Student: The target is a DUF2383 domain-containing protein from Marinagarivorans cellulosilyticus.

Target sequence: MNTTAAAPLKSLVQTLNDSIEFYRTAAQKAENESYRQAFKEMGDTHVLAKAYLQPYLVMQTGAAEEGHTFGGALHHRYIEMQDSTNLDHDRTLLRQLSEVEDITLNMMEVTAAVSKNAMVAMVIKGLMPQMKKCRERVLGLTQINDIAC

Starting minibinder: MEEIDKKIEEIMEKAQSLLAKAMEALQAINGGGDYSPAIEEILKEQDEFLKELKELVKELIEIEKEEKQ

A model of the two together, with the target as the first chain:
Amino acid sequence: MNTTAAAPLKSLVQTLNDSIEFYRTAAQKAENESYRQAFKEMGDTHVLAKAYLQPYLVMQTGAAEEGHTFGGALHHRYIEMQDSTNLDHDRTLLRQLSEVEDITLNMMEVTAAVSKNAMVAMVIKGLMPQMKKCRERVLGLTQINDIAC
Amino acid sequence: MEEIDKKIEEIMEKAQSLLAKAMEALQAINGGGDYSPAIEEILKEQDEFLKELKELVKELIEIEKEEKQ
Repeated sequence: MNTTAAAPLKSLVQTLNDSIEFYRTAAQKAENESYRQAFKEMGDTHVLAKAYLQPYLVMQTGAAEEGHTFGGALHHRYIEMQDSTNLDHDRTLLRQLSEVEDITLNMMEVTAAVSKNAMVAMVIKGLMPQMKKCRERVLGLTQINDIAC
Repeated sequence: MEEIDKKIEEIMEKAQSLLAKAMEALQAINGGGDYSPAIEEILKEQDEFLKELKELVKELIEIEKEEKQ
């Protein structure tokens, strides 16, 4: 199997690993109970997206990306979240998750566009509606939070 | 049917089962149901499936090498 052709998919799965940890940490840090539940649900959506893509990565490279790597595009943002001591904690989490969603969706679009495997592109395009719902949910919570301030 | 062809068929059946379970879980997330047991089951089955898939990929590579000789 040729590992060069799999580099975009590998990077996407690594980014999904990062986003999953991001949501798990955000749910632990969130003070608002409804935000904790929302973050759990959005994180589990990312888990399922990864589950759809992992078999294709194994077929291309012979190896899966395990769930503890921080080599994805979101690594620096995860470090920043863990170090945050901002008093407006939930607002900071929502801002950080908005960036997470933007980066993740961009990686999905890029990977689908450059993939030479039509099945990978099709799977990513099929996942896009559910992943976009996560972005819209973060944006919606941010708008409600900003108004309530 | 060759033994490798049977392994491919078994892998395809497991893949289809996992995809169906993942689709149901995605719908449950949006529908407000209790999806946590489904996630746990999917992840456990995914781990086993990926191990089997890794071994199948290794076998296919070795078969291809032998056929080129």

Tutor: The complexes we discuss are models, and every binding outcome is a prediction drawn from them rather than a measurement.

Student: The first design makes M23D, L26S and I29T in the starting binder, our initial template. Met23 has a backbone hydrogen bond with target Tyr52, Leu26 rests on target Leu48 and Gln130, and Ile29 on target Glu41 and Asp44. Does it outperform the template?

Tutor: No, it is predicted to do far worse, with no reliable bound arrangement. Making three hydrophobic side chains polar probably strips too much packing surface from the binder's first helix.

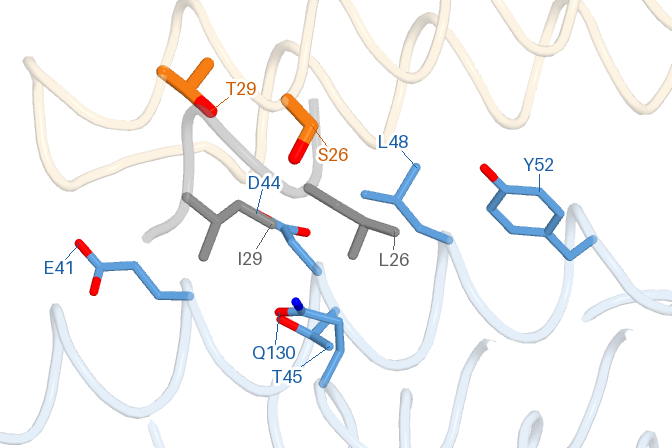
L26S and I29T overlaid on the template's pose near target Glu41, Asp44, Leu48 and Gln130, with old side chains gray, new ones orange and target residues blue. Each close-up shows one of several predicted models, with close polar atoms joined by dashes; some don't hold up in repeat predictions, and the text doesn't count them.

Student: Ala25 touches target Leu48, and Leu53 lies against target Pro55, Val58 and Met59. Would A25G with L53D hurt binding?

Tutor: Yes, it's predicted to hurt badly, and no convincing complex forms. Aspartate would put a charge against a nonpolar patch, while glycine may loosen the helix.

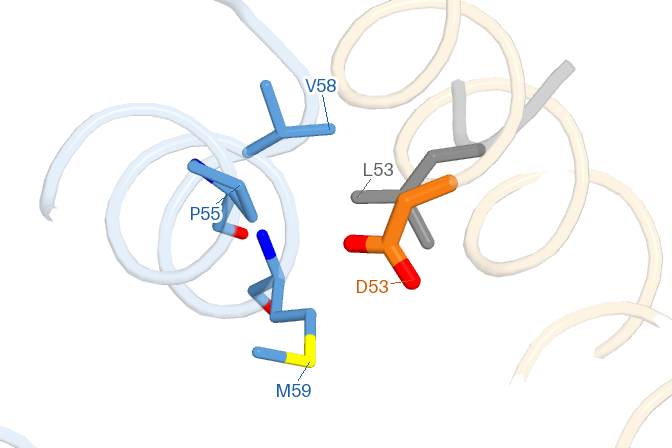
L53D overlaid on the template's pose beside target Pro55, Val58 and Met59.

Student: Gln46 touches target Ala51 and hydrogen-bonds to its backbone, while Lys54 forms a salt bridge with target Glu66. What's the likely effect of Q46T and K54E?

Tutor: Likely a gain in binding, and this becomes the template. Thr46 keeps only the packing. Glu54 gives up the salt bridge but settles against target Val58 and Ala63, hydrogen-bonding to the backbone of Ala64. Binder Asn30 also reaches target Lys133. The closer fit to the Ala63–Ala64 loop may outweigh the lost bonds.

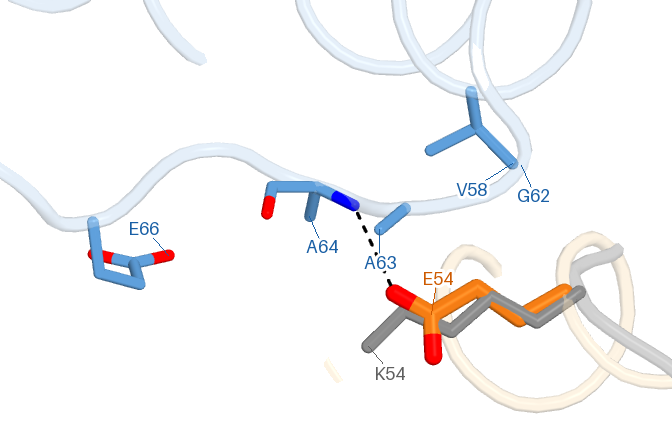
K54E with target Val58, Ala63, Ala64 and Glu66.

Student: Ile8 makes no lasting target contact, and Ile42 leans on target Leu48. Characterise the outcome of I8S with I42H.

Tutor: Severely impaired binding is predicted. Neither new residue holds a contact, and binder Asn30 and Ile39 lose target Lys133 and Asp44, respectively. Ser8 may weaken the binder's own core, but the two effects can't be separated here.

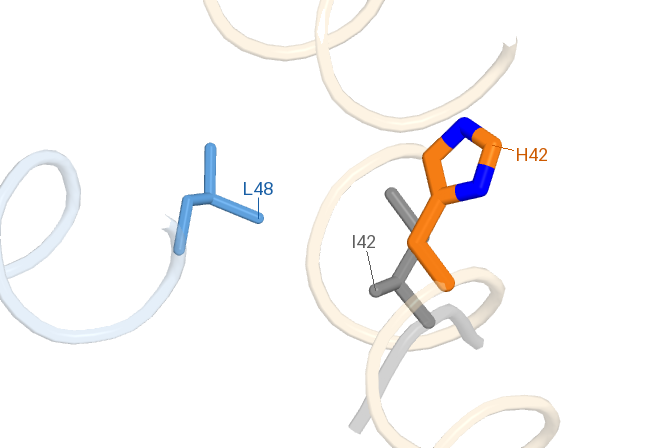
I42H beside target Leu48.

Student: Ile29 sits on target Glu41 and Asp44, Glu54 holds the target loop, and Val57 grazes target Val58, Met59 and Gly62. Is binding gained or reduced with I29L, E54S and V57M?

Tutor: Greatly reduced in the prediction, which finds no dependable pose. Serine may be too short to reach the loop, and leucine's different branching may fit poorly.

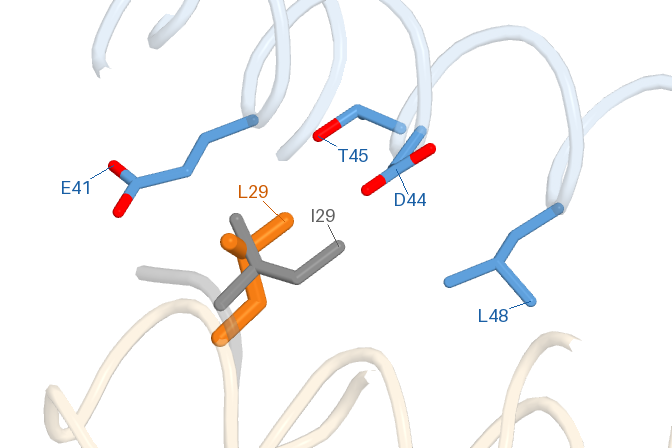
I29L near target Glu41, Asp44, Thr45 and Leu48.

Student: Leu26 contacts target Thr45, Leu48 and Gln130. Ile29 covers target Glu41 and Asp44, and Asn30 hydrogen-bonds to target Gln130 and touches Lys133. With L26V, I29W and N30Q, is affinity lost or gained?

Tutor: Predicted affinity falls sharply, and the binder's placement becomes uncertain. Tryptophan may crowd the site while valine underfills its own.

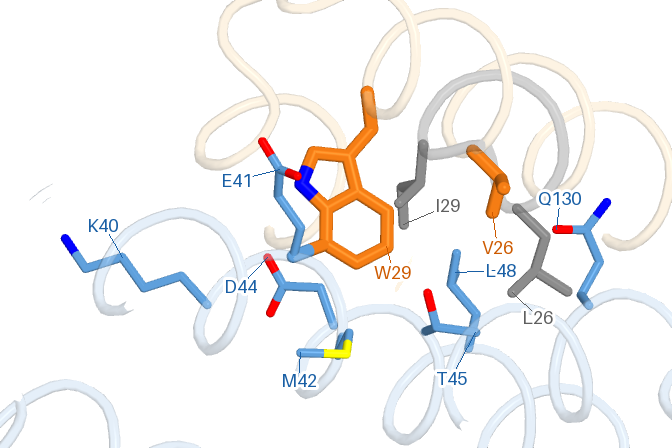
I29W and L26V near target Glu41, Asp44, Thr45, Leu48 and Gln130.

Student: Ala22 rests on target Tyr52, Asn30 meets target Gln130 and Lys133, and Ile39 lies on target Asp44 and Leu48. Is it correct that A22G, N30V and I39L together beat the template?

Tutor: No, they are predicted to underperform. Leu39 keeps both contacts, but Gly22 only brushes target Leu48 and Tyr52, and Val30 loses the hydrogen bond to Gln130. Those losses plausibly outweigh new backbone bonds from binder Leu19 and Met23 to target Tyr52.

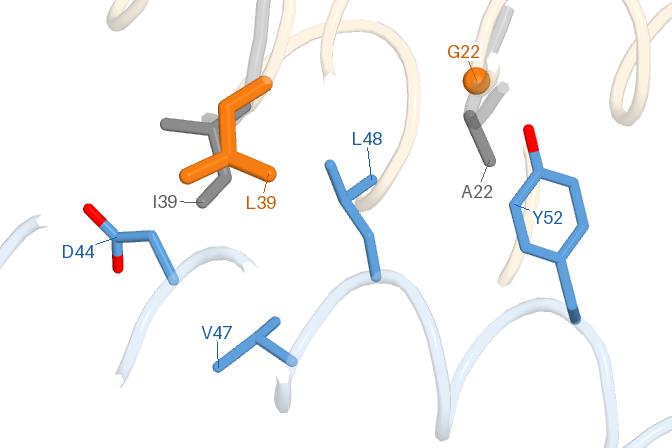
I39L and A22G with target Asp44, Val47, Leu48 and Tyr52.

Student: Leu50 rests on target Gln54 and Pro55, Ile29 on target Glu41 and Asp44, and Glu54 on the target loop. Would I29K, L50D and E54F hurt?

Tutor: Yes, heavily, by prediction; no credible pose emerges. Asp50 would press a charge against proline, and the Phe54 side chain cannot hydrogen-bond. Any attraction between Lys29 and the target's acids evidently fails to compensate.

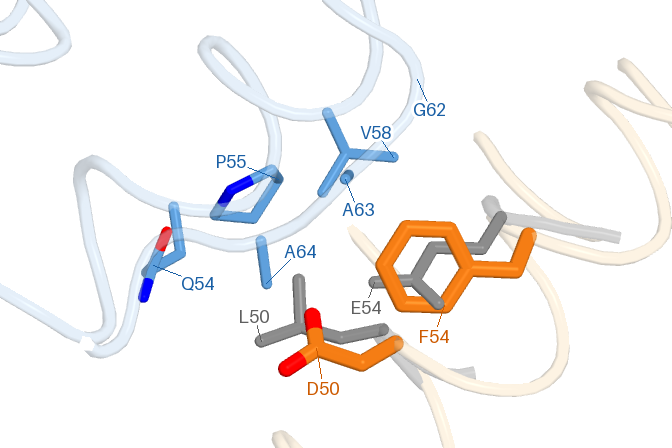
L50D and E54F overlaid on the template's pose near target Gln54, Pro55, Val58 and Ala64.

Student: Leu19 touches target Tyr52, Tyr35 lies along target Glu41 and Asp44 and hydrogen-bonds to the latter, and Glu54 binds the target's Ala64 backbone. What should I expect from L19V, Y35N and E54L?

Tutor: Likely a large loss, without a well-defined complex. Removing the aromatic ring and the glutamate may loosen both ends of the interface at once.

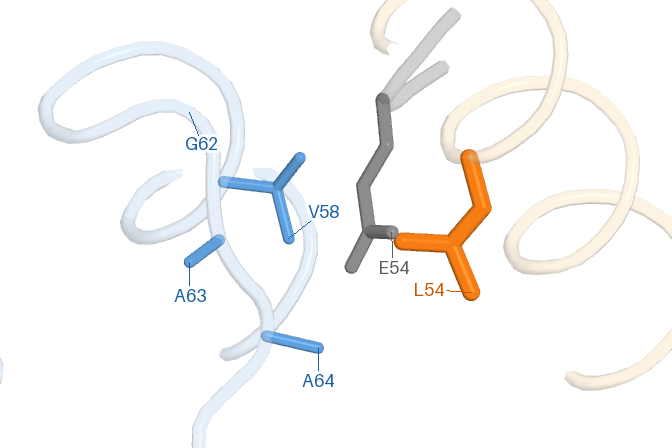
E54L near target Val58, Gly62, Ala63 and Ala64.

Student: Characterise I29Y, L50P and E54L. Ile29 contacts target Glu41 and Asp44, Leu50 target Gln54 and Pro55, and Glu54 the target loop.

Tutor: Modelled binding is badly impaired, with no trustworthy pose. Proline probably disrupts the binder's second helix, so this says little about the other two substitutions.

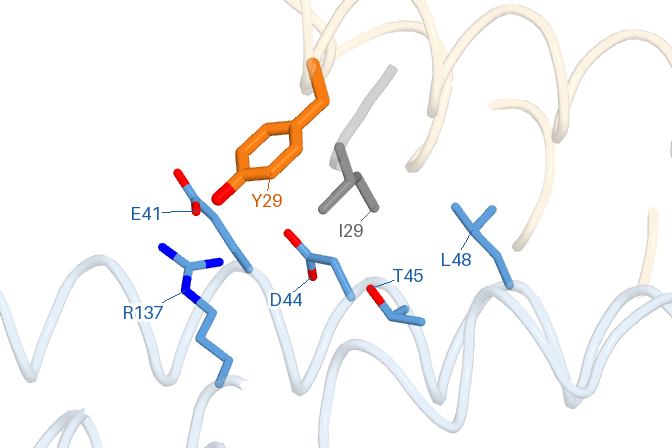
I29Y overlaid on the template's pose near target Glu41, Asp44, Thr45 and Arg137.

Student: Ala15 has no regular target contact, and Leu19 rests on target Tyr52. Is binding gained or reduced with A15Q and L19N?

Tutor: Gained, according to the prediction, and both enter the template. Gln15 lightly touches target Pro55, Tyr56 and Met59, while Asn19 still sits on Tyr52. Polar side chains may suit this tyrosine-rich edge, though the contacts change too little to explain much.

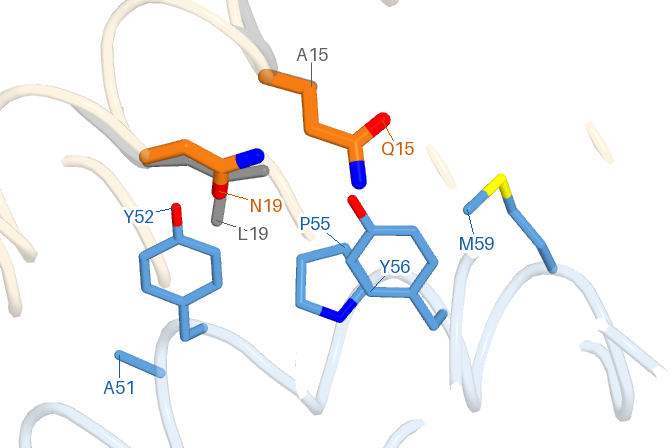
L19N and A15Q with target Tyr52, Pro55, Tyr56 and Met59.

Student: Gln15 has those light contacts, Leu26 fits against target Thr45, Leu48 and Gln130, and Gln27 skims that same Gln130. Do Q15N, L26A and Q27E lose or gain affinity?

Tutor: They lose predicted affinity. Asn15 no longer reaches target Met59, Ala26 hardly meets target Leu48 and Gln130, and Glu27 has no stable contact. The space left by leucine is the likeliest cause.

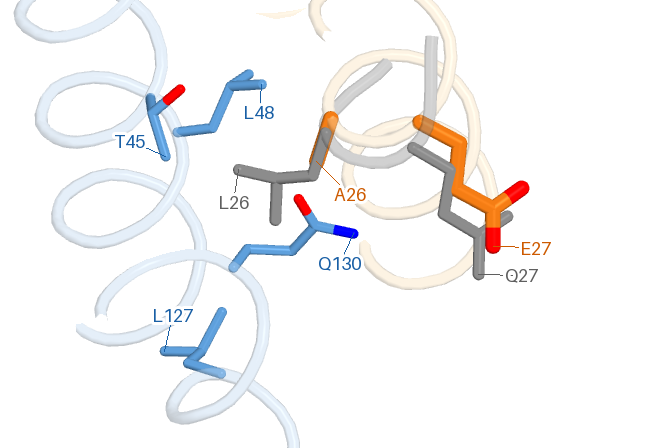
L26A and Q27E near target Thr45, Leu48, Leu127 and Gln130.

Student: Tyr35 touches target Glu41 and hydrogen-bonds to Asp44, while Leu43 sits on target Val47. Does Y35I with L43E outperform the template?

Tutor: No, predicted performance is on par, so the template stays. Ile35 only grazes target Asp44, but Glu43 keeps the Val47 contact and adds a salt bridge to target Arg24. A loss and a gain may be cancelling.

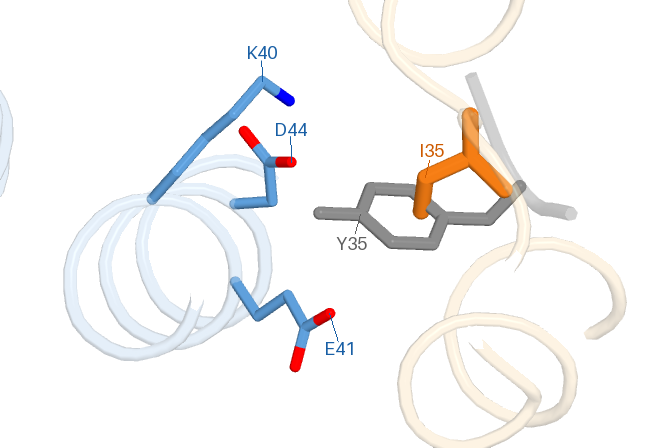
Y35I near target Lys40, Glu41 and Asp44.

Student: Gln15 brushes target Pro55, Tyr56 and Met59, and Ile42 contacts target Leu48. Would Q15F and I42F hurt?

Tutor: Yes, they're predicted to hurt, even though Phe15 lies against target Pro55 and Tyr56, and Phe42 against target Leu48 and Ala51. Binder Leu26 loses target Thr45 and binder Asn30 loses target Lys133, so the rings may nudge the first helix out of place.

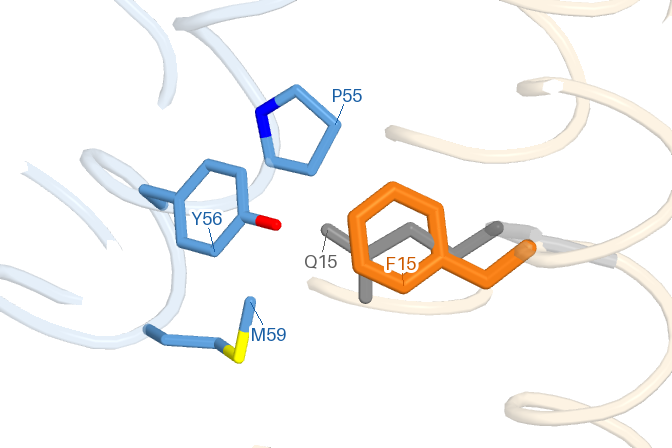
Q15F beside target Pro55, Tyr56 and Met59.

Student: Ile42 rests on target Leu48, while Ile61 and Glu67 have no persistent target contact. What's the likely effect of I42H, I61R and E67A?

Tutor: Likely a gain, and all three carry forward. His42 just touches target Leu48 and Ala51, and Ala67 stays clear. Arg61 hydrogen-bonds to the backbone of target Gln60 and Thr61, plausibly because arginine suits the exposed carbonyls at a helix end. Since His42 is tolerated here, I8S becomes the main suspect in their earlier pairing.

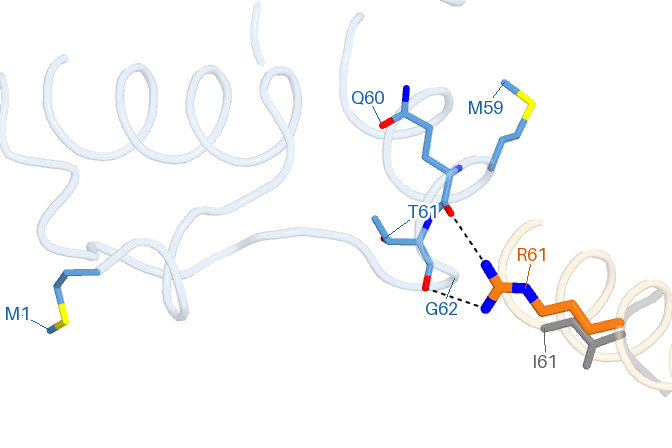
I61R near target Met59, Gln60, Thr61 and Gly62.

Student: Met23 now only skims target Tyr52, Gly126 and Leu127. Ala25 touches target Leu48, and Leu43 target Val47. Characterise M23G, A25I and L43E.

Tutor: Improved binding is predicted, making this the template. Gly23 forms a backbone hydrogen bond with target Tyr52, as does binder Asn19, which loses its bond to target Tyr56. Ile25 offers target Leu48 a larger nonpolar surface, and Glu43 again pairs with target Arg24 while touching Val47. That salt bridge may help more with binder Tyr35 intact, though no substitution is isolated.

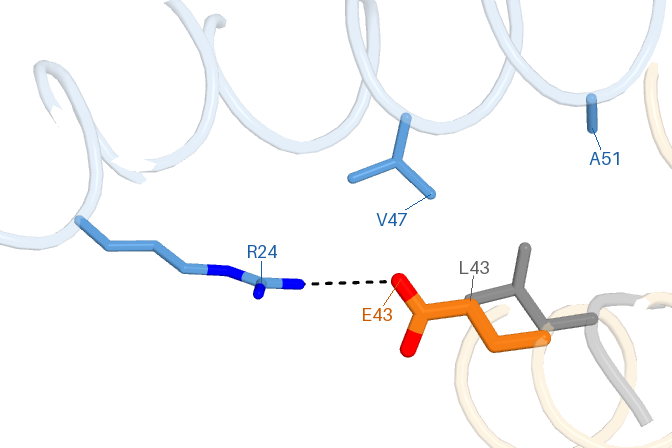
L43E with target Arg24, Val47 and Ala51.

Student: Leu26 lies on target Thr45, Leu48 and Gln130, and Ile39 on target Asp44 and Leu48. Is binding gained or reduced with L26F and I39L?

Tutor: Neither; predicted binding is about unchanged, and we keep the template. Both retain their contacts, and Phe26 adds target Tyr52 and Leu127. There seems to be room for a ring, but no evident benefit.

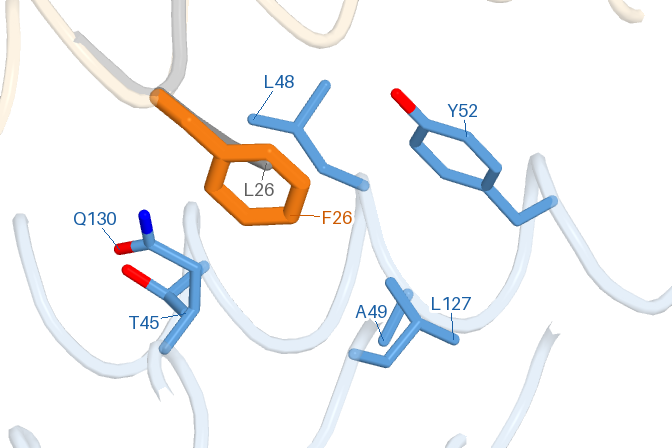
L26F among target Thr45, Leu48, Tyr52, Leu127 and Gln130.

Student: Ile29 covers target Glu41 and Asp44, and Arg61 hydrogen-bonds to the backbone of target Gln60. Do I29T and R61L lose or gain affinity?

Tutor: They lose a great deal of predicted affinity. Neither new residue stays on the target. Binder Asn30 and Tyr35 also lose their hydrogen bonds to target Gln130 and Asp44, suggesting that Ile29 braces its neighbours, although losing arginine may contribute.

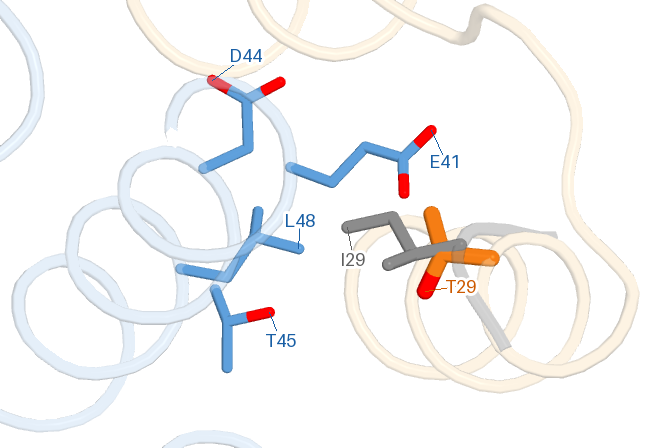
I29T near target Glu41, Asp44, Thr45 and Leu48.

Student: Which design is best overall?

Tutor: The one carrying A15Q, L19N, M23G, A25I, I42H, L43E, Q46T, K54E, I61R and E67A. It is predicted to bind far better than the start, with a confidently modelled interface.

Final sequence: MEEIDKKIEEIMEKQQSLNAKAGEILQAINGGGDYSPAIEEHEKETDEFLKELEELVKELREIEKEAKQ

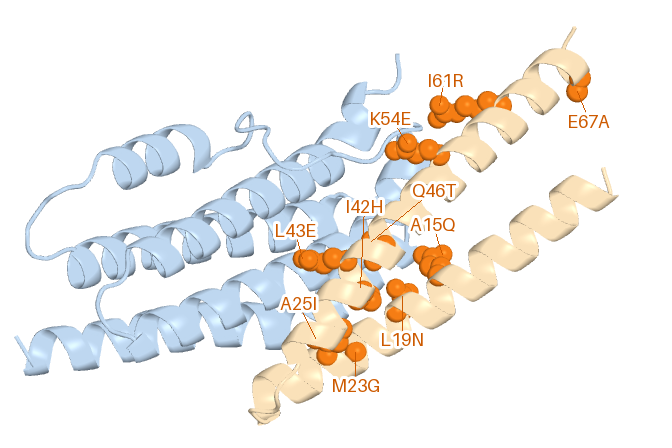
The final complex, with the target pale blue, the binder pale orange and side chains that differ from the start as orange spheres.

Student: What does this target want from a binder?

Tutor: The predictions favor hydrophobic cover along the target helix running from Glu41 to Met59. Binder Ile25, Leu26 and Ile39 surround target Leu48, while binder Phe49, Leu50, Leu53 and Val57 cover target Pro55, Val58 and Met59. Position 26 accepts leucine or phenylalanine, and position 39 isoleucine or leucine. Keep Ile29 over target Glu41 and Asp44: every design replacing it fares far worse, though always with other substitutions. Binder Asn19, Ala22 and Gly23 fit around target Tyr52.

Around that packing, they favor polar partners: binder Asn30 for target Gln130, Tyr35 for target Asp44, Ser36 for target Lys40, Glu43 for target Arg24, and Glu54 and Arg61 for the target backbone at Ala64 and Gln60.

They disfavor designs that shrink Leu26, put aspartate at 50 or 53, replace Glu54, pair aromatic rings at 15 and 42, or risk the binder's fold with serine at 8 or a mid-helix proline.